# An antibody Fv against an ant fatty acid synthase-like protein

The starting design is an antibody Fv set against a fatty acid synthase-like protein from Wasmannia auropunctata, possibly a single domain of it. Every structure and outcome here is a computed prediction, with no binding measurement behind it.

Target sequence: LDNHILAYRRYYCHKDKSYIILGGLGGFGLELTDWLIFRGARNVVLISRTGIKNGYQRMKVQLWKSYGVNVLIIKDIDVANIQDCEYLLRTAEKEGPVDAIFNLGVVLKDSVLKNQTAETFAESF

Starting design: VH: QVQLQQPGTELVKPGASVKLSCKASGYDFTLFAMHWVKQRPGQGLEWIGHIRPGRGDTNYNEKFKRMATLTVDKSSSTAYMQLSSLTSEDSAVYYCARWQLIFLGYEAYWGQGTSVTVSS VL: EIQMTQTTSSLSASLGDRVTISCRASQDAFNYLNWYQQKPDGTVKLLIYYATQLQSGVPSRFSGSGSGTDYSLTISNLEQEDIATYFCQQGLSDEDTFGGGTKLEIK

Predicted structure:
């Protein structure tokens, strides 16, 4: 039932807005970032505890930068839950409009809800 | 305000161990990594490693992996570094620091450093 | 891991001079490169972050430049208070490595 909703839904990202991905250098984070850029995102913020750890992550970031995407990696912060996102929001509000924040820990727990968690999370902000 | 408090000096005999403390205040201790840095007199800064207090996971510079151990006490917001089997080459100032890039800037906070002297 | 090299260990210049200090990364650091000043008393202060961004409260005579593997700190109109050692630091990976430092002396 829910498997067909995503097949025809179109999500467009705005080139002048920012998209924040918690856990953005993880395997799913890299895939989501690819998808956001494909949908028009040109400003992405990847929150990672460790920064770049391997050649695949380095390659993906280099590729996105070569497309003209503004990629910002923020490390040394351990955001474990939604309450910790308040810090991120306070620091981000001066950058310009943030369109969405994707908490991949929540997305992974709610995989049955597919991509709706990411949009619902953004609407909460 | 963010503060990182370190004791000023430690005198240690060769072959012994020392446990250095760094008491944090003014921020959520569990949200940010705590870094440790060594500086010998007249020498550069060497990154020793970090610990993430929330999860307790660590990463070390390979050079220090066999002699340094990073721990935290979350209830007192204190980070610790134990240095073992000390030699005169370990006489240095040891800093704790918290730093990260943020959206509209950079946050960097350093302790005053603990001067460790290893002498016979 | 990304190694940081500052090939010039010490440097002498006159008041009012323009001084450039270089730093090289072993891999592309994607501009995650900071410059620190350490005064003779040991106090460490951030000057430049993200390769080119001036930290709040730092005089505009300091500037950062570079990209990829090659980065520079420039001090224009050198002042007596600029006697210090200058370190670069990369912040891209899980290790936050420093350059060896460049000691600046004023003659």
């Amino acid at each position: 039932l829910d498997n067909h909703i995503l097949a025809y839904r179109r999500y467009y990202c705005h080139k002048d807005k920012s998209y924040i991905i918690l856990g953005g250098l993880g395997g799913f984070g890299l895939e989501l970032t690819d998808w956001l850029i494909f949908r028009g995102a040109r400003n992405v913020v990847l929150i990672s505890r460790t920064g770049i750890k391997n050649g695949y992550q380095r390659m993906k970031v280099q590729l996105w930068k070569s497309y003209g995407v503004n990629v910002l990696i923020i490390k040394d912060i351990d955001v474990a839950n939604i309450q910790d996102c308040e810090y991120l929001l306070r620091t981000a509000e001066k950058e310009g409009p943030v369109d969405a924040i994707f908490n991949l820990g929540v997305v992974l727990k709610d995989s049955v809800l597919k991509n709706q968690t990411a949009e619902t999370f953004a609407e909460s902000f | 305000q963010v503060q990182l408090q370190q004791p000023g000096t430690e005198l240690v005999k060769p072959g012994a161990s020392v446990k250095l403390s760094c008491k944090a205040s003014g921020y959520d201790f569990t949200l940010f990594a705590m870094h440790w840095v060594k500086q010998r007199p007249g020498q550069g800064l060497e990154w020793i490693g970090h610990i993430r207090p929330g999860r307790g996971d660590t990463n070390y510079n390979e050079k220090f992996k066999r002699m340094a151990t990073l721990t935290v006490d979350k209830s007192s917001s204190t980070a610790y570094m134990q240095l073992s089997s000390l030699t005169s080459e370990d006489s240095a100032v040891y800093y704790c620091a918290r730093w990260q890039l943020i959206f509209l800037g950079y946050e960097a906070y350093w302790g005053q450093g603990t001067s460790v002297t290893v002498s016979s | 891991e990304i190694q940081m090299t500052q090939t010039t260990s010490s440097l002498s210049a006159s008041l009012g001079d323009r001084v450039t200090i270089s730093c090289r990364a072993s891999q592309d650091a994607f501009n995650y490169l900071n410059w620190y000043q350490q005064k003779p008393d040991g106090t460490v202060k951030l000057l430049i972050y993200y390769a080119t961004q001036l930290q709040s409260g730092v005089p505009s005579r300091f500037s950062g430049s570079g990209s990829g593997t090659d980065y520079s700190l420039t001090i224009s109109n050198l002042e007596q208070e600029d006697i210090a050692t200058y370190f670069c630091q990369q912040g891209l990976s899980d290790e936050d490595t420093f350059g060896g430092g460049t000691k600046l002396e004023i003659k």

Numbering is sequential along each chain, and binder residues are labelled heavy or light. Heavy CDR-H3 lies on a largely hydrophobic patch of the target's strands and helices. CDR-H1 and CDR-H2 meet the target's loop around D76 and D78, with CDR-H2 also reaching R49. The light chain covers the target's T50, I52, I73 and K75, and the helix running from R58 to K65.

Each design is compared with the template, meaning the best design so far. At first, that is the starting design.

## The tip and base of CDR-H3

Scoring heavy F103->M suggests much poorer binding to the target. In the template, the phenylalanine nestles among the target's I20, V45, I74, L88, T91, A92 and E95. With methionine, the model cannot place the binder reliably. Methionine is also hydrophobic, so the pocket probably needs the breadth and rigidity of a ring as well.

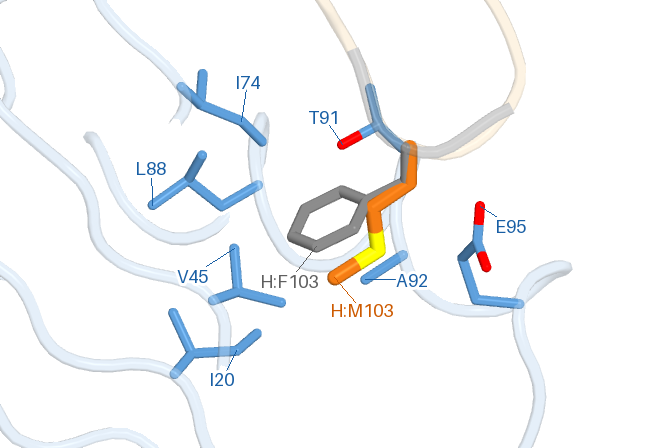
Heavy F103->M overlaid on the template's pose near target I20, V45, I74 and L88, with the old side chain gray, the new one orange and target residues blue. Throughout, dashed lines are the polar contacts of just the one model drawn; the text follows the consensus of the predictions, so the two can differ.

Set against the template, heavy R98->K + heavy Q100->E is predicted to underperform by a wide margin. Heavy R98 has no lasting contact with the target, and heavy Q100 only grazes target K75 and D76. The variant has no dependable pose. A new negative charge near D76 could be repelled, or the loop could miss the arginine's support, but the two effects cannot be separated.

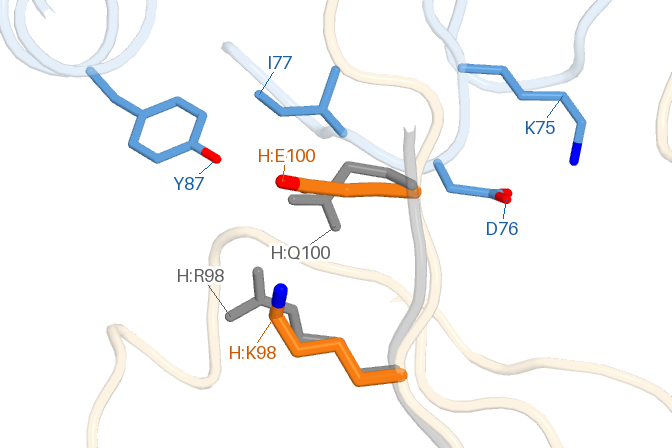
Heavy R98->K + heavy Q100->E overlaid on the template's pose, with target K75, D76, I77 and Y87.

The binder with heavy F103->T falls far short of the template in predicted binding. Again, no trustworthy pose emerges. Threonine is short and partly polar, and would probably leave most of the ring's pocket empty.

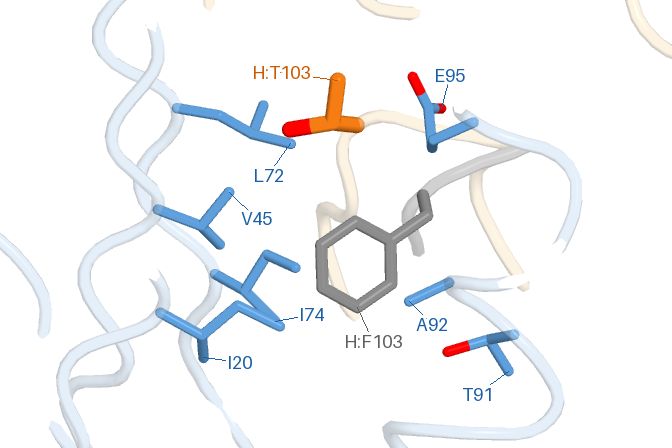
Heavy F103->T overlaid on the template's pose, with target I20, V45, L72, I74 and T91.

## CDR-H2 and the flanks of CDR-H3

Were the binder to take on heavy R55->T, the predicted result would be an improvement in binding. The arginine lies against target R49 and D78, forming a salt bridge with D78 but bringing its positive charge close to R49. Threonine only brushes the two. Heavy R52 also sits near R49, so relieving this crowd of positive charges plausibly outweighs the lost salt bridge. This design becomes the template.

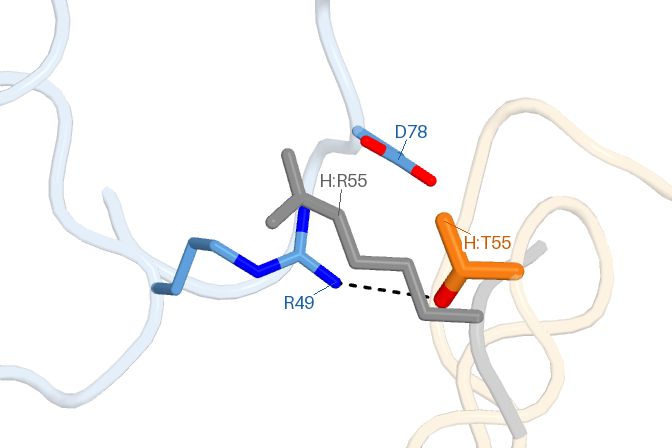
Heavy R55->T beside target R49 and D78.

Predicted affinity following heavy E107->L turns out much lower. The glutamate hydrogen-bonds to target Y87, which a leucine side chain cannot do, and the variant's placement is uncertain. The lost bond may be only part of the cause, since a polar residue here could also help shape CDR-H3.

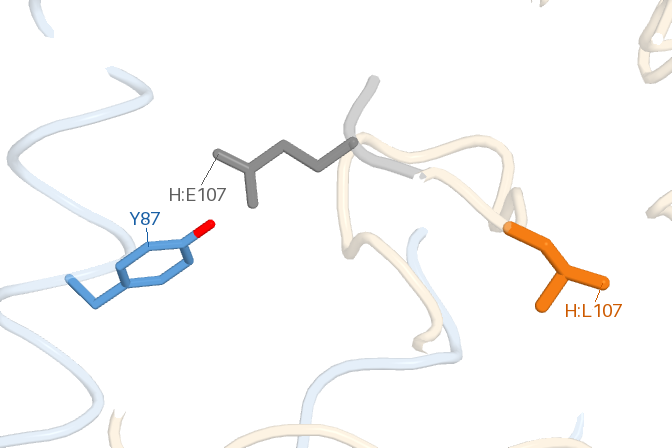
Heavy E107->L overlaid on the template's pose, beside target Y87.

Scoring heavy G54->Y + heavy I102->L suggests better binding to the target. The glycine scarcely reaches target D78, whereas the tyrosine rests on A80. At heavy 102, the isoleucine's contacts with target Y87 and T91 give way to leucine packing on I74. Heavy R52 also gains a hydrogen bond to the backbone of target I77.

Added hydrophobic contact may explain the gain, though neither substitution can be credited alone. The bond from heavy E107 to target Y87 disappears, so that bond is evidently dispensable here. Both substitutions join heavy T55 in the template.

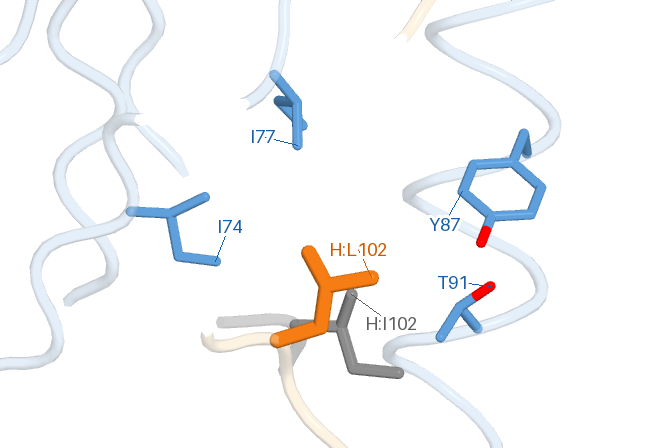
Heavy I102->L, with target I74, I77, Y87 and T91.

## Around the target's K75, D76 and D84

Compared with the template, heavy Q100->K + light G91->D is expected to perform far worse. The glutamine rests on target D76, while the lysine forms a salt bridge with D84 instead. Light 91 goes from slight contact with target K75 to hydrogen-bonding it through the backbone.

Meanwhile, heavy L31 loses its backbone hydrogen bond with target D78 and its packing on D84, and picks up Q83. CDR-H1 seems to have been displaced, at a cost the new salt bridge does not repay. Either substitution could be responsible.

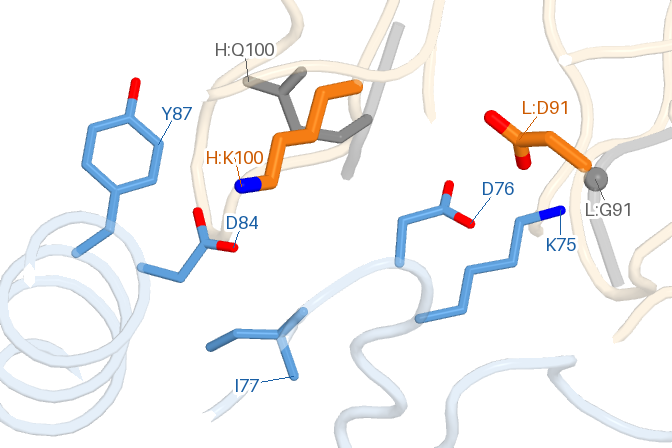
Heavy Q100->K + light G91->D, with target K75, D76, I77, D84 and Y87.

The binder with heavy D28->L + light S93->D roughly matches the template in predicted binding. The leucine removes a negative charge near target D84 and leans on Y87. Light 93 keeps its hydrogen bond to target K75, as suits a contact made through the backbone. Heavy R52, however, loses its bond to the K75 backbone. Small gains and losses may cancel, and neither substitution is carried forward.

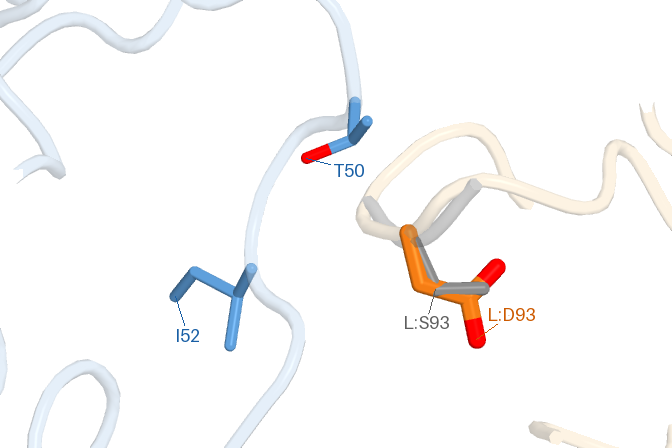
Light S93->D, with target T50 and I52.

## CDR-H1 and the neighbouring loops

Were the binder to adopt heavy F32->Y + heavy L101->D, a large loss of binding would be expected. Heavy F32 sits against target I77 and Y87, and heavy L101 against L72. The variant yields no reliable pose. Both substitutions add polarity to hydrophobic contacts. Burying aspartate beside L72 looks the more costly, but that is an inference from chemistry alone.

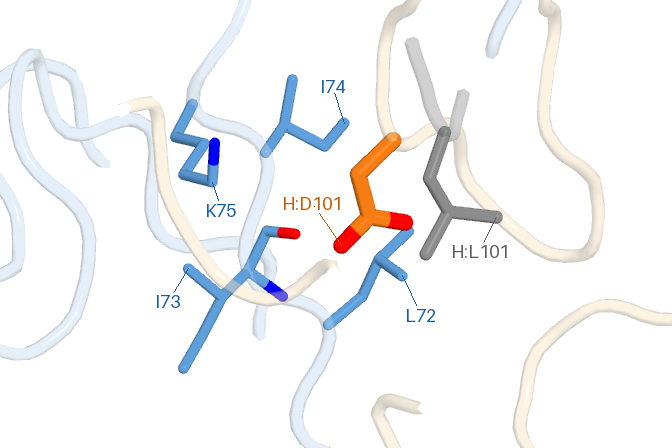
Heavy L101->D overlaid on the template's pose, with target L72, I73, I74 and K75.

Computed affinity after heavy L31->A + light D96->Y comes out far lower. Alanine keeps the backbone hydrogen bond with target D78 but gives up the leucine's packing on I77, D84 and Y87. At light 96, tyrosine hydrogen-bonds to target K75 and D76, removing the aspartate's salt bridge to K75 along with its unfavorable closeness to D76.

Light G91 gains a backbone bond to target K75, while heavy R52 loses its bond to that residue and heavy F103 loses touch with I20. The new hydrogen bonds apparently cannot replace the packing and the salt bridge, though each substitution's share is unknown.

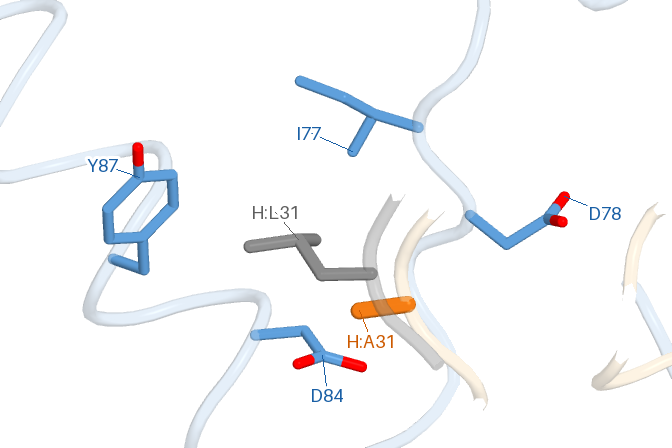
Heavy L31->A, with target I77, D78, D84 and Y87.

## The hydrophobic pocket and its surroundings

Scoring heavy F103->Q points to far weaker binding. In the current template, the ring contacts target I20, V45, L72, I74, L88, T91 and A92. Glutamine retains only L72. Heavy A33 also stops packing on target D76, and heavy L101 on L72. A flexible polar amide seems unable to fill this pocket, and the disturbance spreads to other contacts.

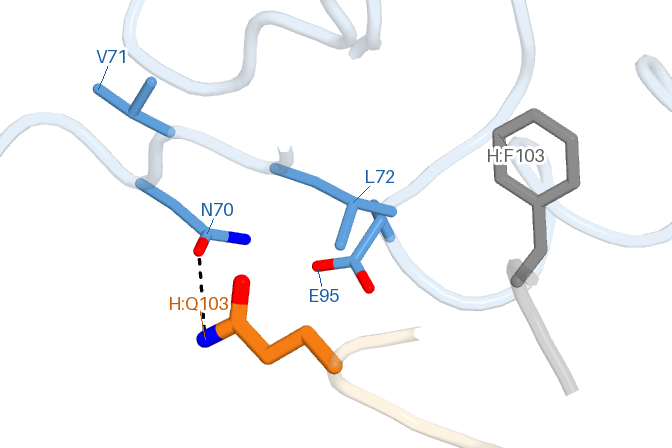
Heavy F103->Q with the old binder overlaid on the new pose, showing target N70, V71, L72 and E95.

Relative to the template, heavy A33->Y is predicted to underperform badly. The alanine fits against target D76 and makes a backbone-to-backbone hydrogen bond with it. With tyrosine, the model finds no convincing pose. Backbone pairing requires a close approach, which probably leaves no room for a large ring.

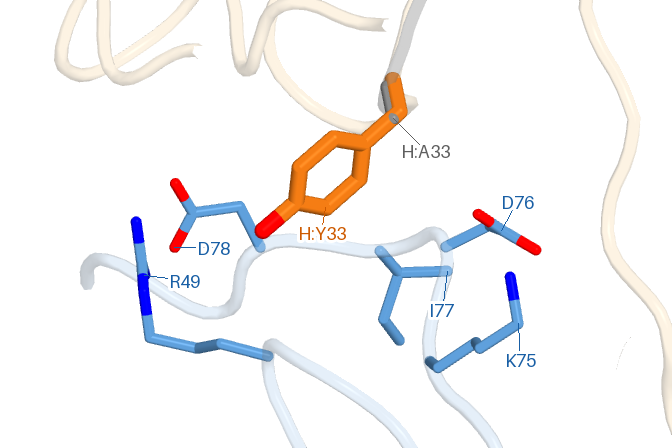
Heavy A33->Y overlaid on the template's pose, with target R49, K75, D76, I77 and D78.

The binder with heavy F103->T + light F30->Y trails the template by a long way in predicted binding. Heavy F103 fills the pocket, and light F30 lies across target I52, R58, V61, Q62 and K65. The variant cannot be positioned with confidence. Threonine at heavy 103 was very damaging by itself in the starting design, so this result says little about the extra hydroxyl at light 30.

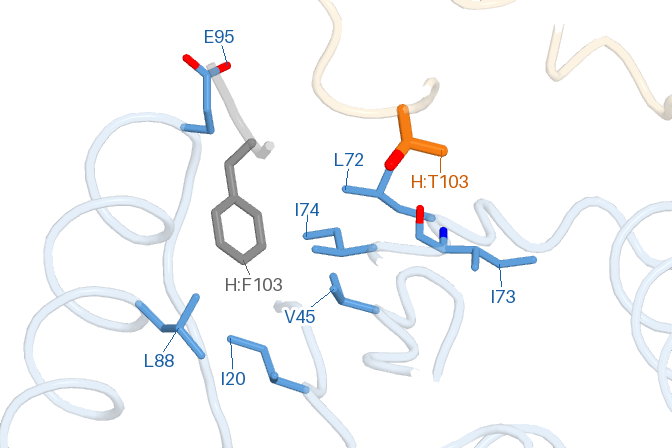
Heavy F103->T overlaid on the template's pose, with target I20, V45, L72, I74 and L88.

Were the current template to take on heavy F103->T alone, the modelled result would be a large loss of binding. This time there is a pose to inspect. Threonine touches target L72, T91, A92 and E95, and hydrogen-bonds to the backbone of T91 and A92, but does not reach I20, V45, I74 or L88. Heavy L102 gains contact with target Y87, and heavy R52 loses its bond to I77. Polar bonds along the helix appear to be a poor exchange for filling the pocket.

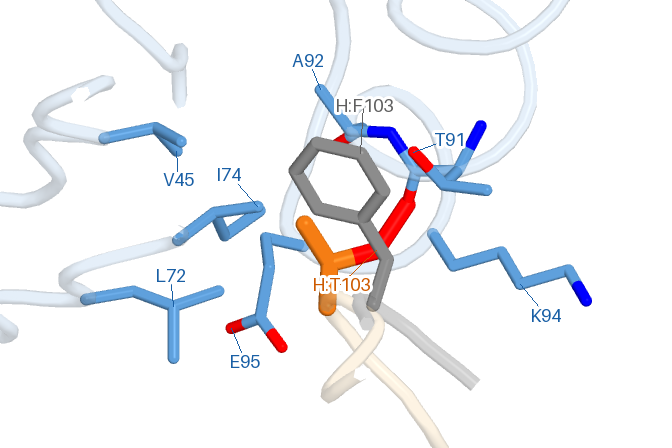
Heavy F103->T, with target V45, L72, I74, T91, A92 and E95.

## CDR-L3 against the target's I52

Predicted affinity following light L92->F proves much lower. The leucine both packs on target I52 and pairs with it through a backbone hydrogen bond. The phenylalanine variant has no well-defined pose, so new contacts offer no explanation. Its wider, stiffer side chain may prevent the two backbones from meeting.

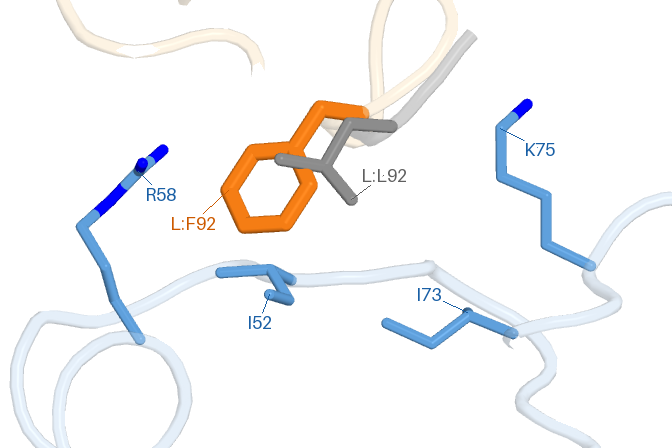
Light L92->F overlaid on the template's pose, with target I52, R58, I73 and K75.

## The whole interface

The best design overall carries heavy G54->Y + heavy R55->T + heavy I102->L, with the light chain unchanged. It is predicted to bind far better than the starting design, and its interface is modelled with moderate confidence.

Final design: VH: QVQLQQPGTELVKPGASVKLSCKASGYDFTLFAMHWVKQRPGQGLEWIGHIRPYTGDTNYNEKFKRMATLTVDKSSSTAYMQLSSLTSEDSAVYYCARWQLLFLGYEAYWGQGTSVTVSS VL: EIQMTQTTSSLSASLGDRVTISCRASQDAFNYLNWYQQKPDGTVKLLIYYATQLQSGVPSRFSGSGSGTDYSLTISNLEQEDIATYFCQQGLSDEDTFGGGTKLEIK

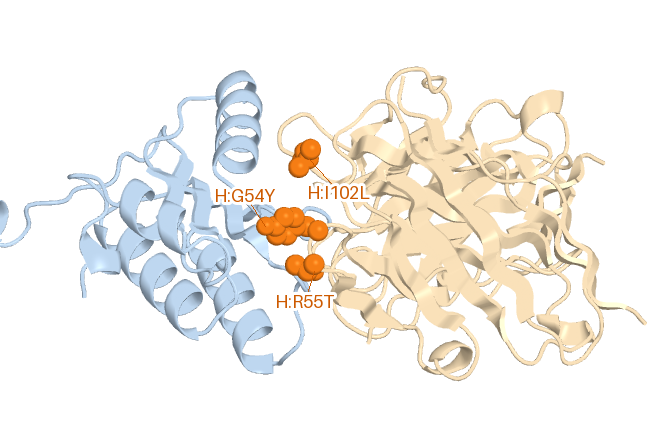
The final complex, with the target pale blue, the binder pale orange and the side chains that differ from the start as orange spheres.

The predictions favor phenylalanine at heavy 103, filling the target's pocket around I20, V45, I74 and L88. Methionine, threonine and glutamine all fare far worse. They also favor alanine at heavy 33 and leucine at light 92, where the binder pairs with the backbone of target D76 and I52, and glutamate over leucine at heavy 107. Near target R49, small, neutral threonine is preferred to arginine at heavy 55.

Evidence from paired substitutions is less specific. It supports tyrosine at heavy 54 together with leucine at heavy 102, hydrophobic side chains at heavy 31, 32 and 101, neutral glutamine at heavy 100, and aspartate at light 96 facing target K75. Heavy 28 and light 93 appear more tolerant.

On these predictions, the things to avoid are polar groups on the target's hydrophobic surface, extra bulk where backbones pair, crowded positive charge near R49, and new polar bonds bought at the expense of close packing.